# A nanobody against 4-carboxymuconolactone decarboxylase

The starting design was a nanobody seated against helices and adjoining loops of 4-carboxymuconolactone decarboxylase from Pseudomonadota. All structures and binding outcomes described here were predicted by computation, and none was measured.

Target sequence: MPSQKYETGMRRRRQILGDAYVDAALKASTDLTAPFQELVAEYVWGTIWSREGLDERTRNLINVALMVAMNRPHELQLYIKARHQTGAKLEEISETILQTAVYCGVPAALEAFKEFNAVVESEKAS

Starting nanobody: EVQLVESGGGLVQAGGSLRLSCVASGITVDETRLAWYRQPPGNERDWVATIGKDGTNYADSVKGRFTVSRDNAKNTLYLQMNSLEPEDTATYYCWDLDNEIWGQGTLVTVSS

A model of the two together, with the target as the first chain:
Amino acid sequence: MPSQKYETGMRRRRQILGDAYVDAALKASTDLTAPFQELVAEYVWGTIWSREGLDERTRNLINVALMVAMNRPHELQLYIKARHQTGAKLEEISETILQTAVYCGVPAALEAFKEFNAVVESEKAS
Amino acid sequence: EVQLVESGGGLVQAGGSLRLSCVASGITVDETRLAWYRQPPGNERDWVATIGKDGTNYADSVKGRFTVSRDNAKNTLYLQMNSLEPEDTATYYCWDLDNEIWGQGTLVTVSS
């Protein structure tokens, strides 16, 4: 039986990242990687994202900065898109990336802005 | 294919109310994360609210004045706007977070 923290975590994960992303991650899971998915559900989403100390918008902006610093372009795009749920503004994400240029280096921010632009372009109106 | 069609915009006096509709096809509104955005004249699109399976999140600027709801039988998302101010003047759009599709928008003008 999944723990209550697991269920809470999965609900929040789907809320922030979307069902399609979470379904794909679970379908890719194997017996060898299932403990990692449990860790993600319980401790990332069920614990940290469920704390009241920072709102979802602020956590979103922090994760954008972290993905820039760690050079994680796919996860960076994921958190830029998460703004539609958390309420982070596109301008705030741009400012966050700009700040990383000072602390993570101009090349890191340059690559992050390429990912930012790719997301904005993919979301342009029909 | 997924389509979102907004309607219900118009001219309203400050302090008034208006209800916008977003009729969806190709998705089921109760199973999809959907958002309302607005674009004031000459400005960028601003997030208004997002509704998902587990509730609704609102921008601070509209909390208490705007309410999002769904009618599953009509496959329609609503935005009830009360206590309207001239600053609420904008084109209002639906956004499907999962399929990444915009509607065409409906213009709301709030006169003072």
């Amino acid at each position: 039986m999944p723990s209550q923290k697991y269920e809470t975590g999965m609900r929040r994960r789907r809320q922030i990242l979307g069902d399609a992303y979470v379904d794909a991650a679970l379908k890719a899971s194997t017996d060898l990687t299932a403990p990692f998915q449990e860790l993600v559900a319980e401790y990332v989403w069920g614990t940290i994202w469920s704390r009241e100390g920072l709102d979802e918008r602020t956590r979103n902006l922090i994760n954008v900065a972290l993905m820039v610093a760690m050079n994680r372009p796919h996860e960076l795009q994921l958190y830029i898109k998460a703004r539609h749920q958390t309420g982070a503004k596109l301008e705030e994400i741009s400012e966050t990336i700009l700040q990383t240029a000072v602390y993570c280096g101009v090349p890191a921010a340059l690559e992050a802005f390429k990912e930012f632009n790719a997301v904005v372009e993919s979301e342009k109106a029909s | 294919e997924v389509q979102l069609v907004e309607s219900g915009g118009g001219l309203v006096q400050a302090g008034g109310s208006l209800r916008l509709s977003c009729v969806a096809s190709g998705i089921t509104v109760d199973e999809t994360r959907l958002a309302w955005y607005r674009q004031p004249p000459g400005n960028e699109r601003d997030w208004v609210a997002t509704i998902g399976k587990d509730g609704t999140n609102y921008a601070d600027s509209v909390k208490g004045r705007f309410t999002v709801s769904r009618d599953n039988a009509k496959n329609t998302l609503y935005l009830q706007m009360n206590s309207l101010e001239p600053e609420d003047t904008a084109t209002y759009y639906c956004w499907d977070l999962d399929n990444e599709i915009w509607g065409q928008g409906t213009l709301v003008t709030v006169s003072s």

Numbering runs sequentially along each chain, without an antibody scheme. The binder's Tyr37, Trp47, Thr50, Trp95 and Leu97 gathered around target His84, while its Arg33 hydrogen-bonded to the backbone of target Gln15 and Ile16. Binder Lys53 and Glu100 formed salt bridges with target Asp19 and Lys81, respectively.

Each step changed the parent sequence, meaning the best binder so far, and was compared with it.

## Step 1: Thr50Tyr/Trp95His/Glu100Trp

Thr50Tyr/Trp95His/Glu100Trp ranked far lower and could not be placed reliably. The original residues had hydrogen-bonded to target His84 and paired with target Lys81, so the changes probably disturbed that patch.

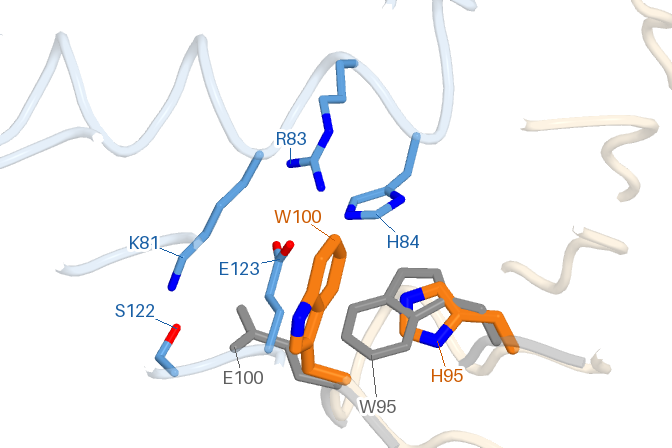
Glu100Trp and Trp95His overlaid on the parent pose near target Lys81 and His84, with old side chains gray, new ones orange and target residues blue. Throughout, dashed lines are the polar contacts of just the one model drawn; the text goes by what most predictions agree on, which may be fewer bonds.

## Step 2: Arg33Lys/Asp54Glu

With Arg33Lys/Asp54Glu, predicted binding was far weaker and the pose uncertain. Charges were conserved, but lysine may have been unable to reproduce arginine's hydrogen bonding to the target backbone.

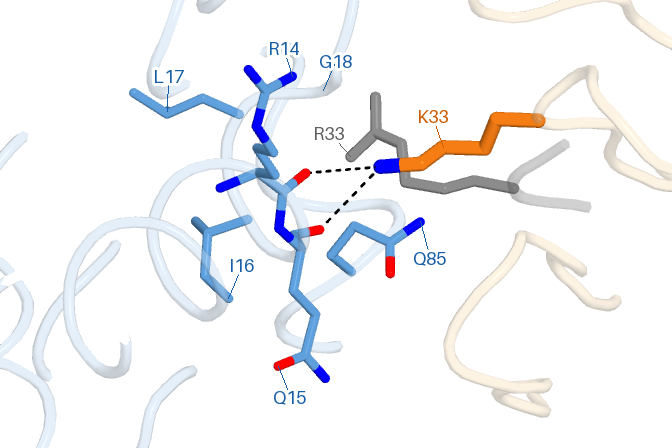
Arg33Lys beside target Gln15 and Ile16.

## Step 3: Asp54Phe/Asp98Tyr

Asp54Phe/Asp98Tyr was expected to hurt badly. Binder Asp54 had rested against target Arg11, and Asp98 had grazed target Gly18. With aromatic rings replacing these small acids, no dependable pose emerged to show which mattered.

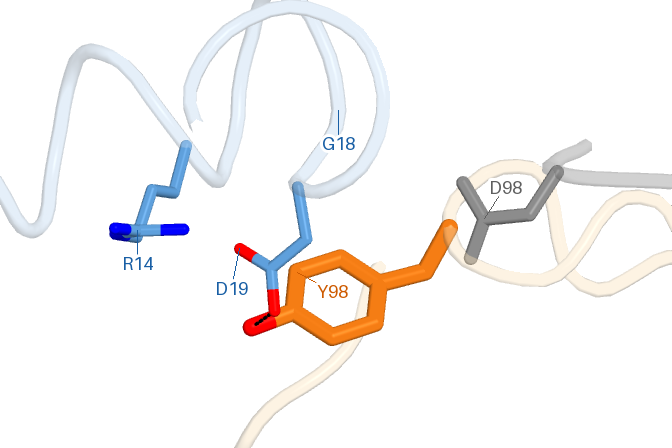
Asp98Tyr near target Arg14, Gly18 and Asp19.

## Step 4: Arg33Ser/Lys53His/Leu97His

Arg33Ser/Lys53His/Leu97His was predicted to destabilize the complex greatly. The replaced residues had held the target's Gln15 and Ile16 backbone, its Asp19, and its His84 and Gln85. The variant's placement was too uncertain to separate the effects.

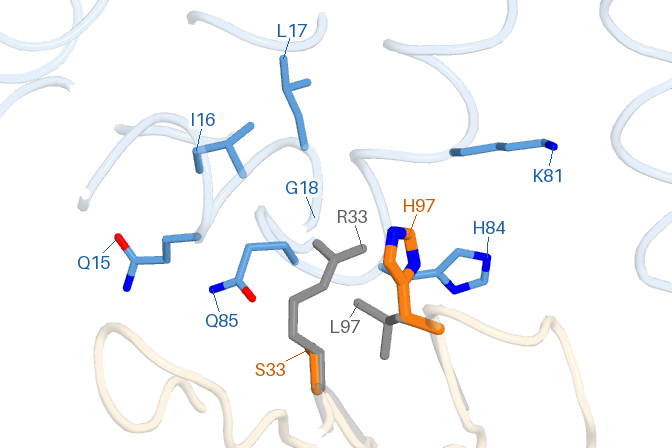
Arg33Ser and Leu97His overlaid on the parent pose near target Gln15, Ile16 and His84.

## Step 5: Ile51Met/Asp54Glu/Leu97Val

Ile51Met/Asp54Glu/Leu97Val ranked higher and became the parent sequence. Binder Glu54 stayed against target Arg11 and added a salt bridge, plausibly through its longer reach. The smaller Val97 kept contact with target His84 but left Gln85, and binder position 51 made no persistent contact before or after. No change was isolated, though tolerance of Glu54 here cast suspicion on Arg33Lys in step 2.

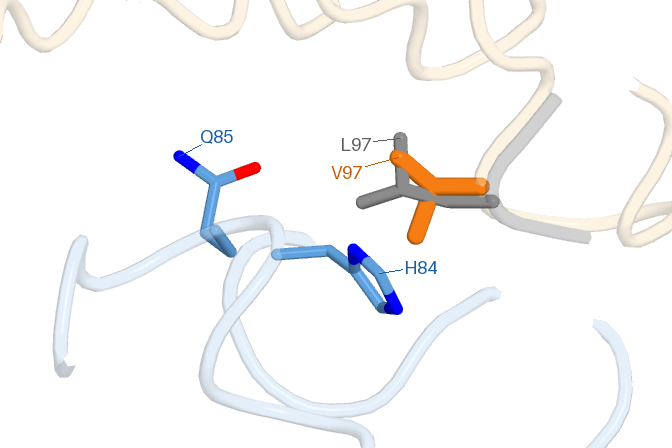
Leu97Val beside target His84 and Gln85.

## Step 6: Arg33Asp/Thr50Leu

Predicted binding was much weaker after Arg33Asp/Thr50Leu, and the binder found no settled position. Both original side chains had hydrogen-bonded to the target backbone. Neither replacement can normally donate such a bond, and leucine may also have crowded the site.

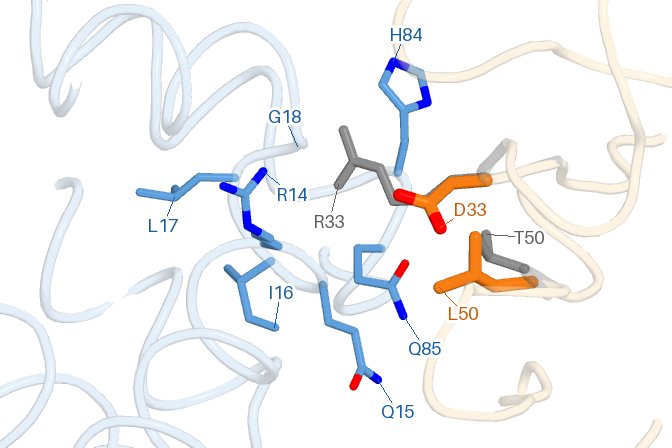
Arg33Asp and Thr50Leu overlaid on the parent pose near target Gln15, Ile16 and His84.

## Step 7: Thr50Ala/Trp95Asn

Thr50Ala/Trp95Asn ranked far lower, without a reliable pose. Binder Thr50 had bonded to the backbone of target His84, while Trp95 had bonded to that histidine and lain against it and target Glu123. Asparagine probably could not replace the broad indole surface.

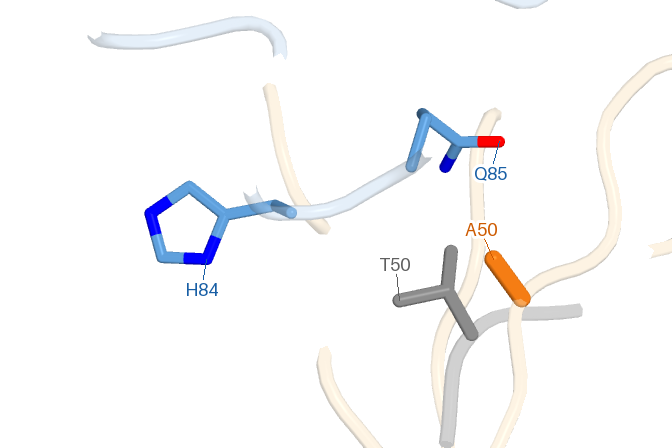
Thr50Ala beside target His84 and Gln85.

## Step 8: Glu54Tyr/Asn57Thr/Trp95Thr

Glu54Tyr/Asn57Thr/Trp95Thr was expected to hurt severely, and its placement was unresolved. It removed the acid paired with target Arg11, the amide bonded to target Glu56 and the Gln85 backbone, and again the indole beside target His84.

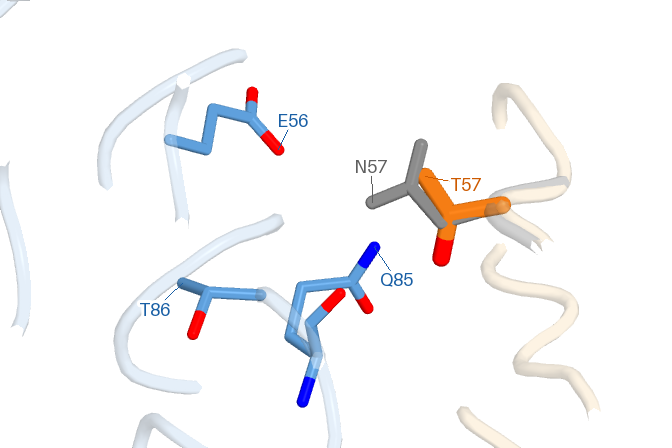
Asn57Thr overlaid on the parent pose near target Glu56, Gln85 and Thr86.

## Step 9: Asn57Gln/Trp95Phe/Glu100Tyr

A large destabilization was predicted for Asn57Gln/Trp95Phe/Glu100Tyr, with no clear binding geometry. Phenylalanine lacks the ring NH that tryptophan offered target His84, and tyrosine cannot form a salt bridge with target Lys81. Either loss may have contributed.

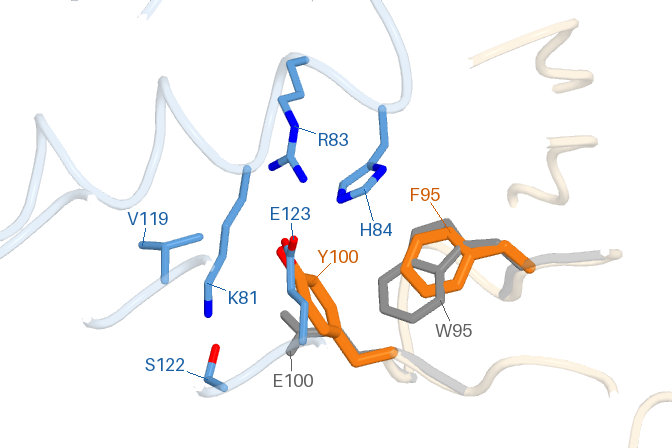
Glu100Tyr and Trp95Phe overlaid on the parent pose near target Lys81, His84 and Glu123.

## Step 10: Thr50Ser/Asn57Arg/Trp95Tyr

Thr50Ser/Asn57Arg/Trp95Tyr ranked far lower. Binder Ser50 preserved the bond to the target His84 backbone. Arg57 traded asparagine's hydrogen bonds for a salt bridge with target Glu56, but approached the like-charged target Arg12. Tyr95 still touched target His84, yet lost the hydrogen bond to it and the packing against target Glu123. Repulsion and these losses may have outweighed the gains, which included binder Arg33 settling against target Gln15 and Gln85.

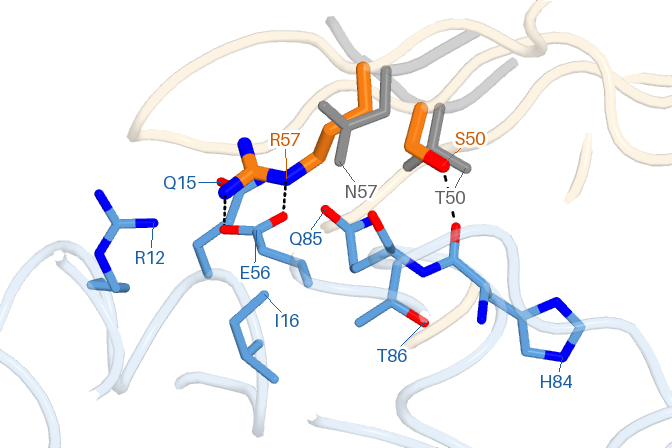
Asn57Arg and Thr50Ser among target Arg12, Glu56, His84 and Gln85.

## Step 11: Trp95Phe/Val97Ala/Asp98Asn

Trp95Phe/Val97Ala/Asp98Asn made predicted binding far weaker and left the pose in doubt. It shrank side chains touching target His84 and neutralized an acid near target Gly18. The recurring losses suggested that binder Trp95 mattered, although it was never changed alone.

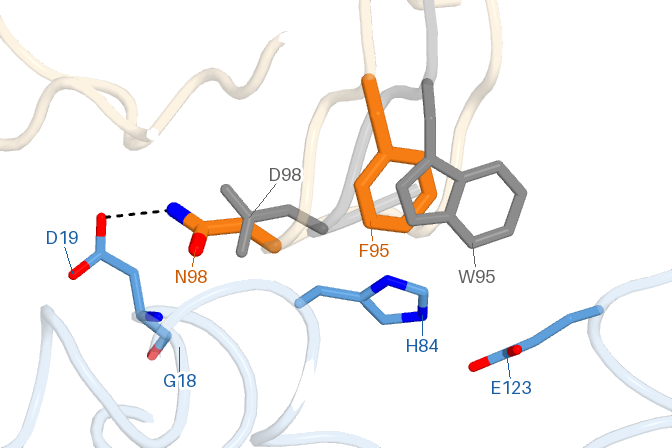
Asp98Asn and Trp95Phe near target Gly18, Asp19, His84 and Glu123.

## Step 12: Thr50Asp/Asn57Glu

Thr50Asp/Asn57Glu was predicted to destabilize the complex severely, and no trustworthy pose resulted. Acids replaced neutral groups that had bonded to target Glu56 and the backbone of His84 and Gln85, making repulsion and the cost of burying charge plausible causes.

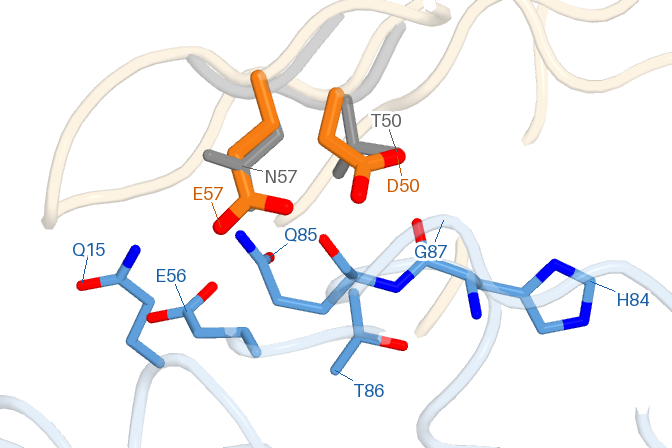
Asn57Glu and Thr50Asp overlaid on the parent pose near target Glu56, His84 and Gln85.

## Step 13: Glu54Arg/Asn57Val/Val97Pro

Glu54Arg/Asn57Val/Val97Pro ranked far lower and lacked a well-defined pose. Arginine may have repelled target Arg11, the glutamate's former partner. Valine also removed the side-chain hydrogen bonding at binder position 57, and proline could have distorted CDR3.

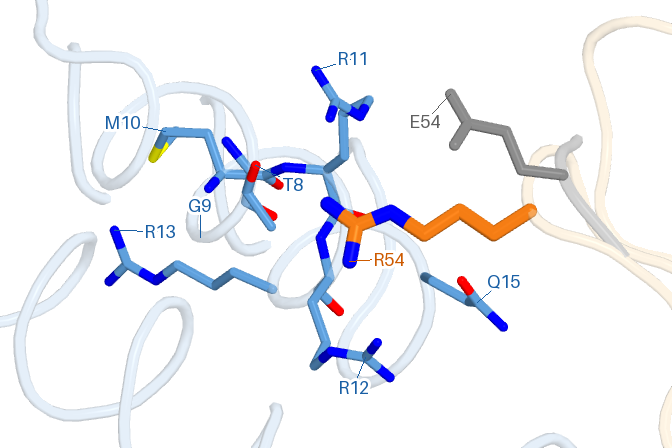
Glu54Arg overlaid on the parent pose near target Arg11, Arg12 and Gln15.

## Step 14: Thr50Ala/Lys53Gly

Thr50Ala/Lys53Gly was expected to help, and both changes were carried forward. Binder Ala50 lost the bond to the target His84 backbone but stayed against Gln85. Gly53 gave up the salt bridge with target Asp19 and only brushed target Arg14.

Binder Arg33 gained packing against target Leu17, Gly18 and Gln85 while losing its bond to Gln15, and the salt bridges of binder Glu54 and Glu100 disappeared. These contacts did not readily explain the gain, though glycine may have let CDR2 relax. Tolerance of Ala50 pointed to Trp95Asn as the likelier problem in step 7.

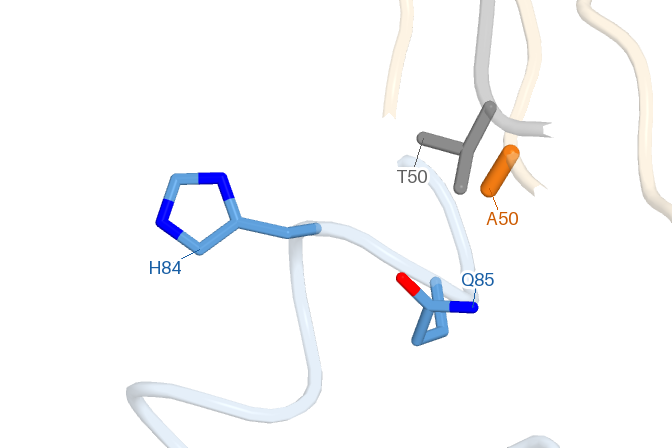
Thr50Ala beside target His84 and Gln85.

## Step 15: Arg33Gln/Glu54Leu/Asn57Lys

Predicted binding was stronger with Arg33Gln/Glu54Leu/Asn57Lys, which became the parent sequence. Binder Gln33 bonded to the target backbone at Asp19 instead of Ile16, and lay against Arg14, Gln15, Gly18 and Gln85. Where Glu54 had no longer made a lasting contact, Leu54 nestled against target Arg11, Arg12 and Gln15, whose methylene groups can accommodate a nonpolar neighbor. Binder Lys57 lost asparagine's hydrogen bonds and only skimmed the surface.

The backbones of binder Gly53 and Leu54 now bonded to target Gln15, and binder Asp98 to the target Asp19 backbone. Binder Val97 shifted from target His84 to Gln85. A closer fit around target Gln15 probably contributed, but the credit belonged to the changes jointly.

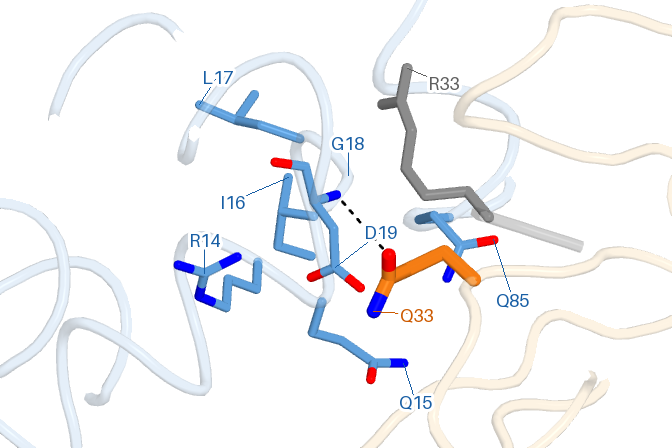
Arg33Gln among target Arg14, Gln15, Gly18, Asp19 and Gln85.

## Step 16: Gly52Arg/Lys57Met/Glu100Asp

Gly52Arg/Lys57Met/Glu100Asp was expected to hurt greatly, and the binder could not be positioned with confidence. Arginine replaced a glycine grazing target Gln15, possibly forcing bulk and charge toward an arginine-rich helix. The shorter Asp100 may have strained the salt bridge to target Lys81, which was present again in the parent sequence.

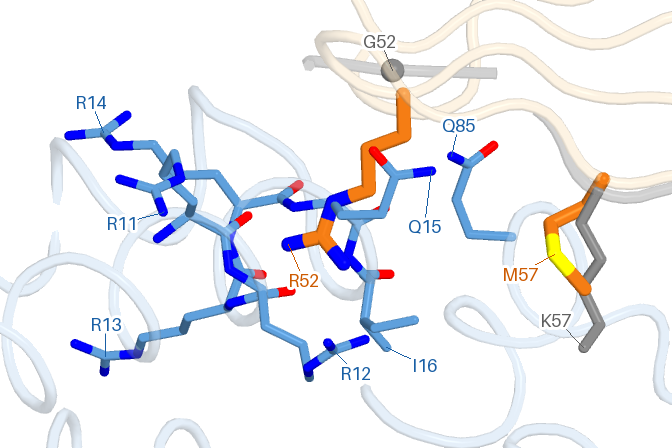
Gly52Arg and Lys57Met overlaid on the parent pose near target Arg11, Arg12, Gln15 and Gln85.

## Step 17: Gly53Lys/Leu54Arg

Gly53Lys/Leu54Arg ranked far lower, with an indeterminate pose. Both original residues had bonded through their backbones to target Gln15. Positive charges beside target Arg11 and Arg12, where leucine had packed, probably disfavored that arrangement.

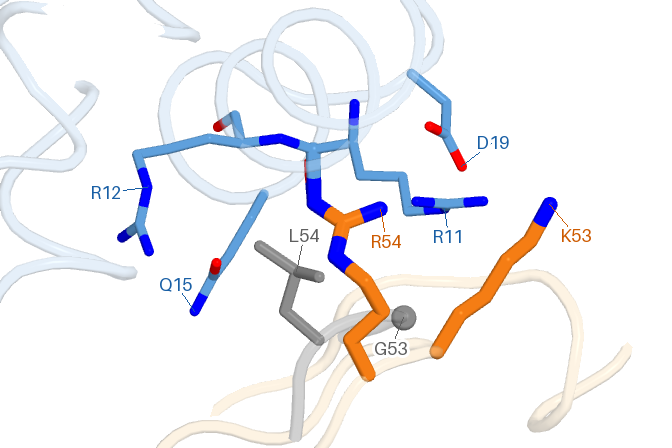
Leu54Arg and Gly53Lys near target Arg11, Arg12, Gln15 and Asp19.

## Step 18: Leu54Met/Gly55Arg

Leu54Met/Gly55Arg was predicted to destabilize the complex. Binder Arg55 bonded to target Gln85 and paired with Glu56, but sat near the positive target Arg12. Met54 kept none of leucine's steady contacts, and the binder's CDR2 backbone lost its bonds to target Gln15 and Gln85. The new salt bridge apparently did not repay the lost fit.

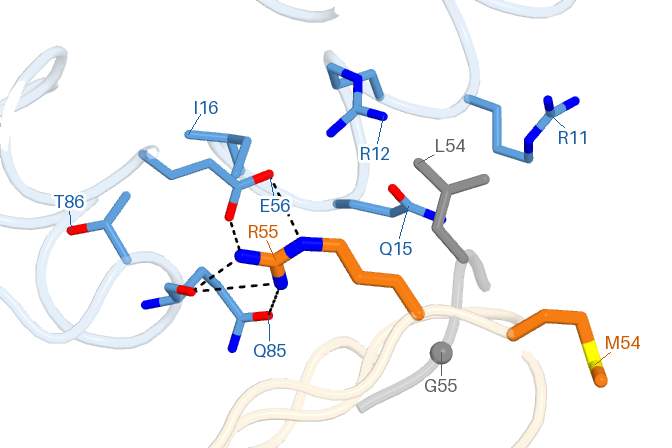
Gly55Arg and Leu54Met among target Arg12, Gln15, Glu56 and Gln85.

## The resulting design

The best design came from step 15 and ranked far higher than the start, with a confidently predicted interface. It carried Arg33Gln/Thr50Ala/Ile51Met/Lys53Gly/Asp54Leu/Asn57Lys/Leu97Val.

Final nanobody: EVQLVESGGGLVQAGGSLRLSCVASGITVDETQLAWYRQPPGNERDWVAAMGGLGTKYADSVKGRFTVSRDNAKNTLYLQMNSLEPEDTATYYCWDVDNEIWGQGTLVTVSS

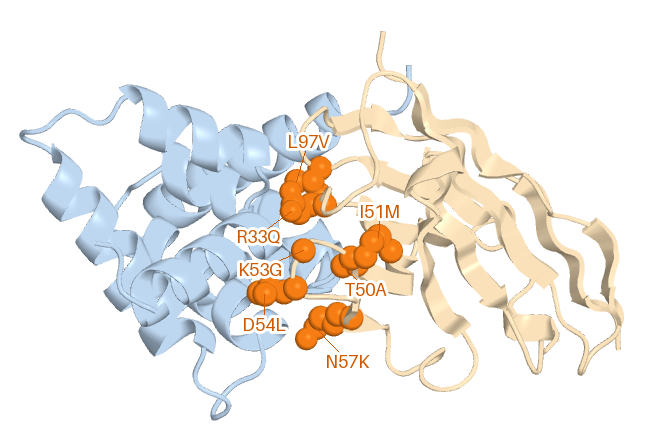
The whole final complex, with the target pale blue, the binder pale orange and side chains that differ from the start as orange spheres.

## What this target wants from a binder

The predictions favored aromatic hydrogen-bond donors around target His84, supplied by binder Tyr37, Trp47 and Trp95, with Trp102 bonding to the target Glu123 backbone. Small nonpolar residues at binder positions 50 and 97 suited target Gln85. Acids at positions 98 and 100 engaged the target's Asp19 and Ala20 backbone and its Lys81, respectively.

Around target Gln15, the favored binder residues were neutral: glutamine at 33, and leucine at 54 between glycines, with the loop's own backbone making hydrogen bonds.

The predictions disfavored variants that replaced Trp95, put a bulky or acidic residue at 50, or placed arginine at 52, 54, 55 or 57 near the target's arginine-rich helix. Because changes always came in groups, these preferences remain inferences. Overall, close packing and backbone hydrogen bonds appeared a better guide than added salt bridges.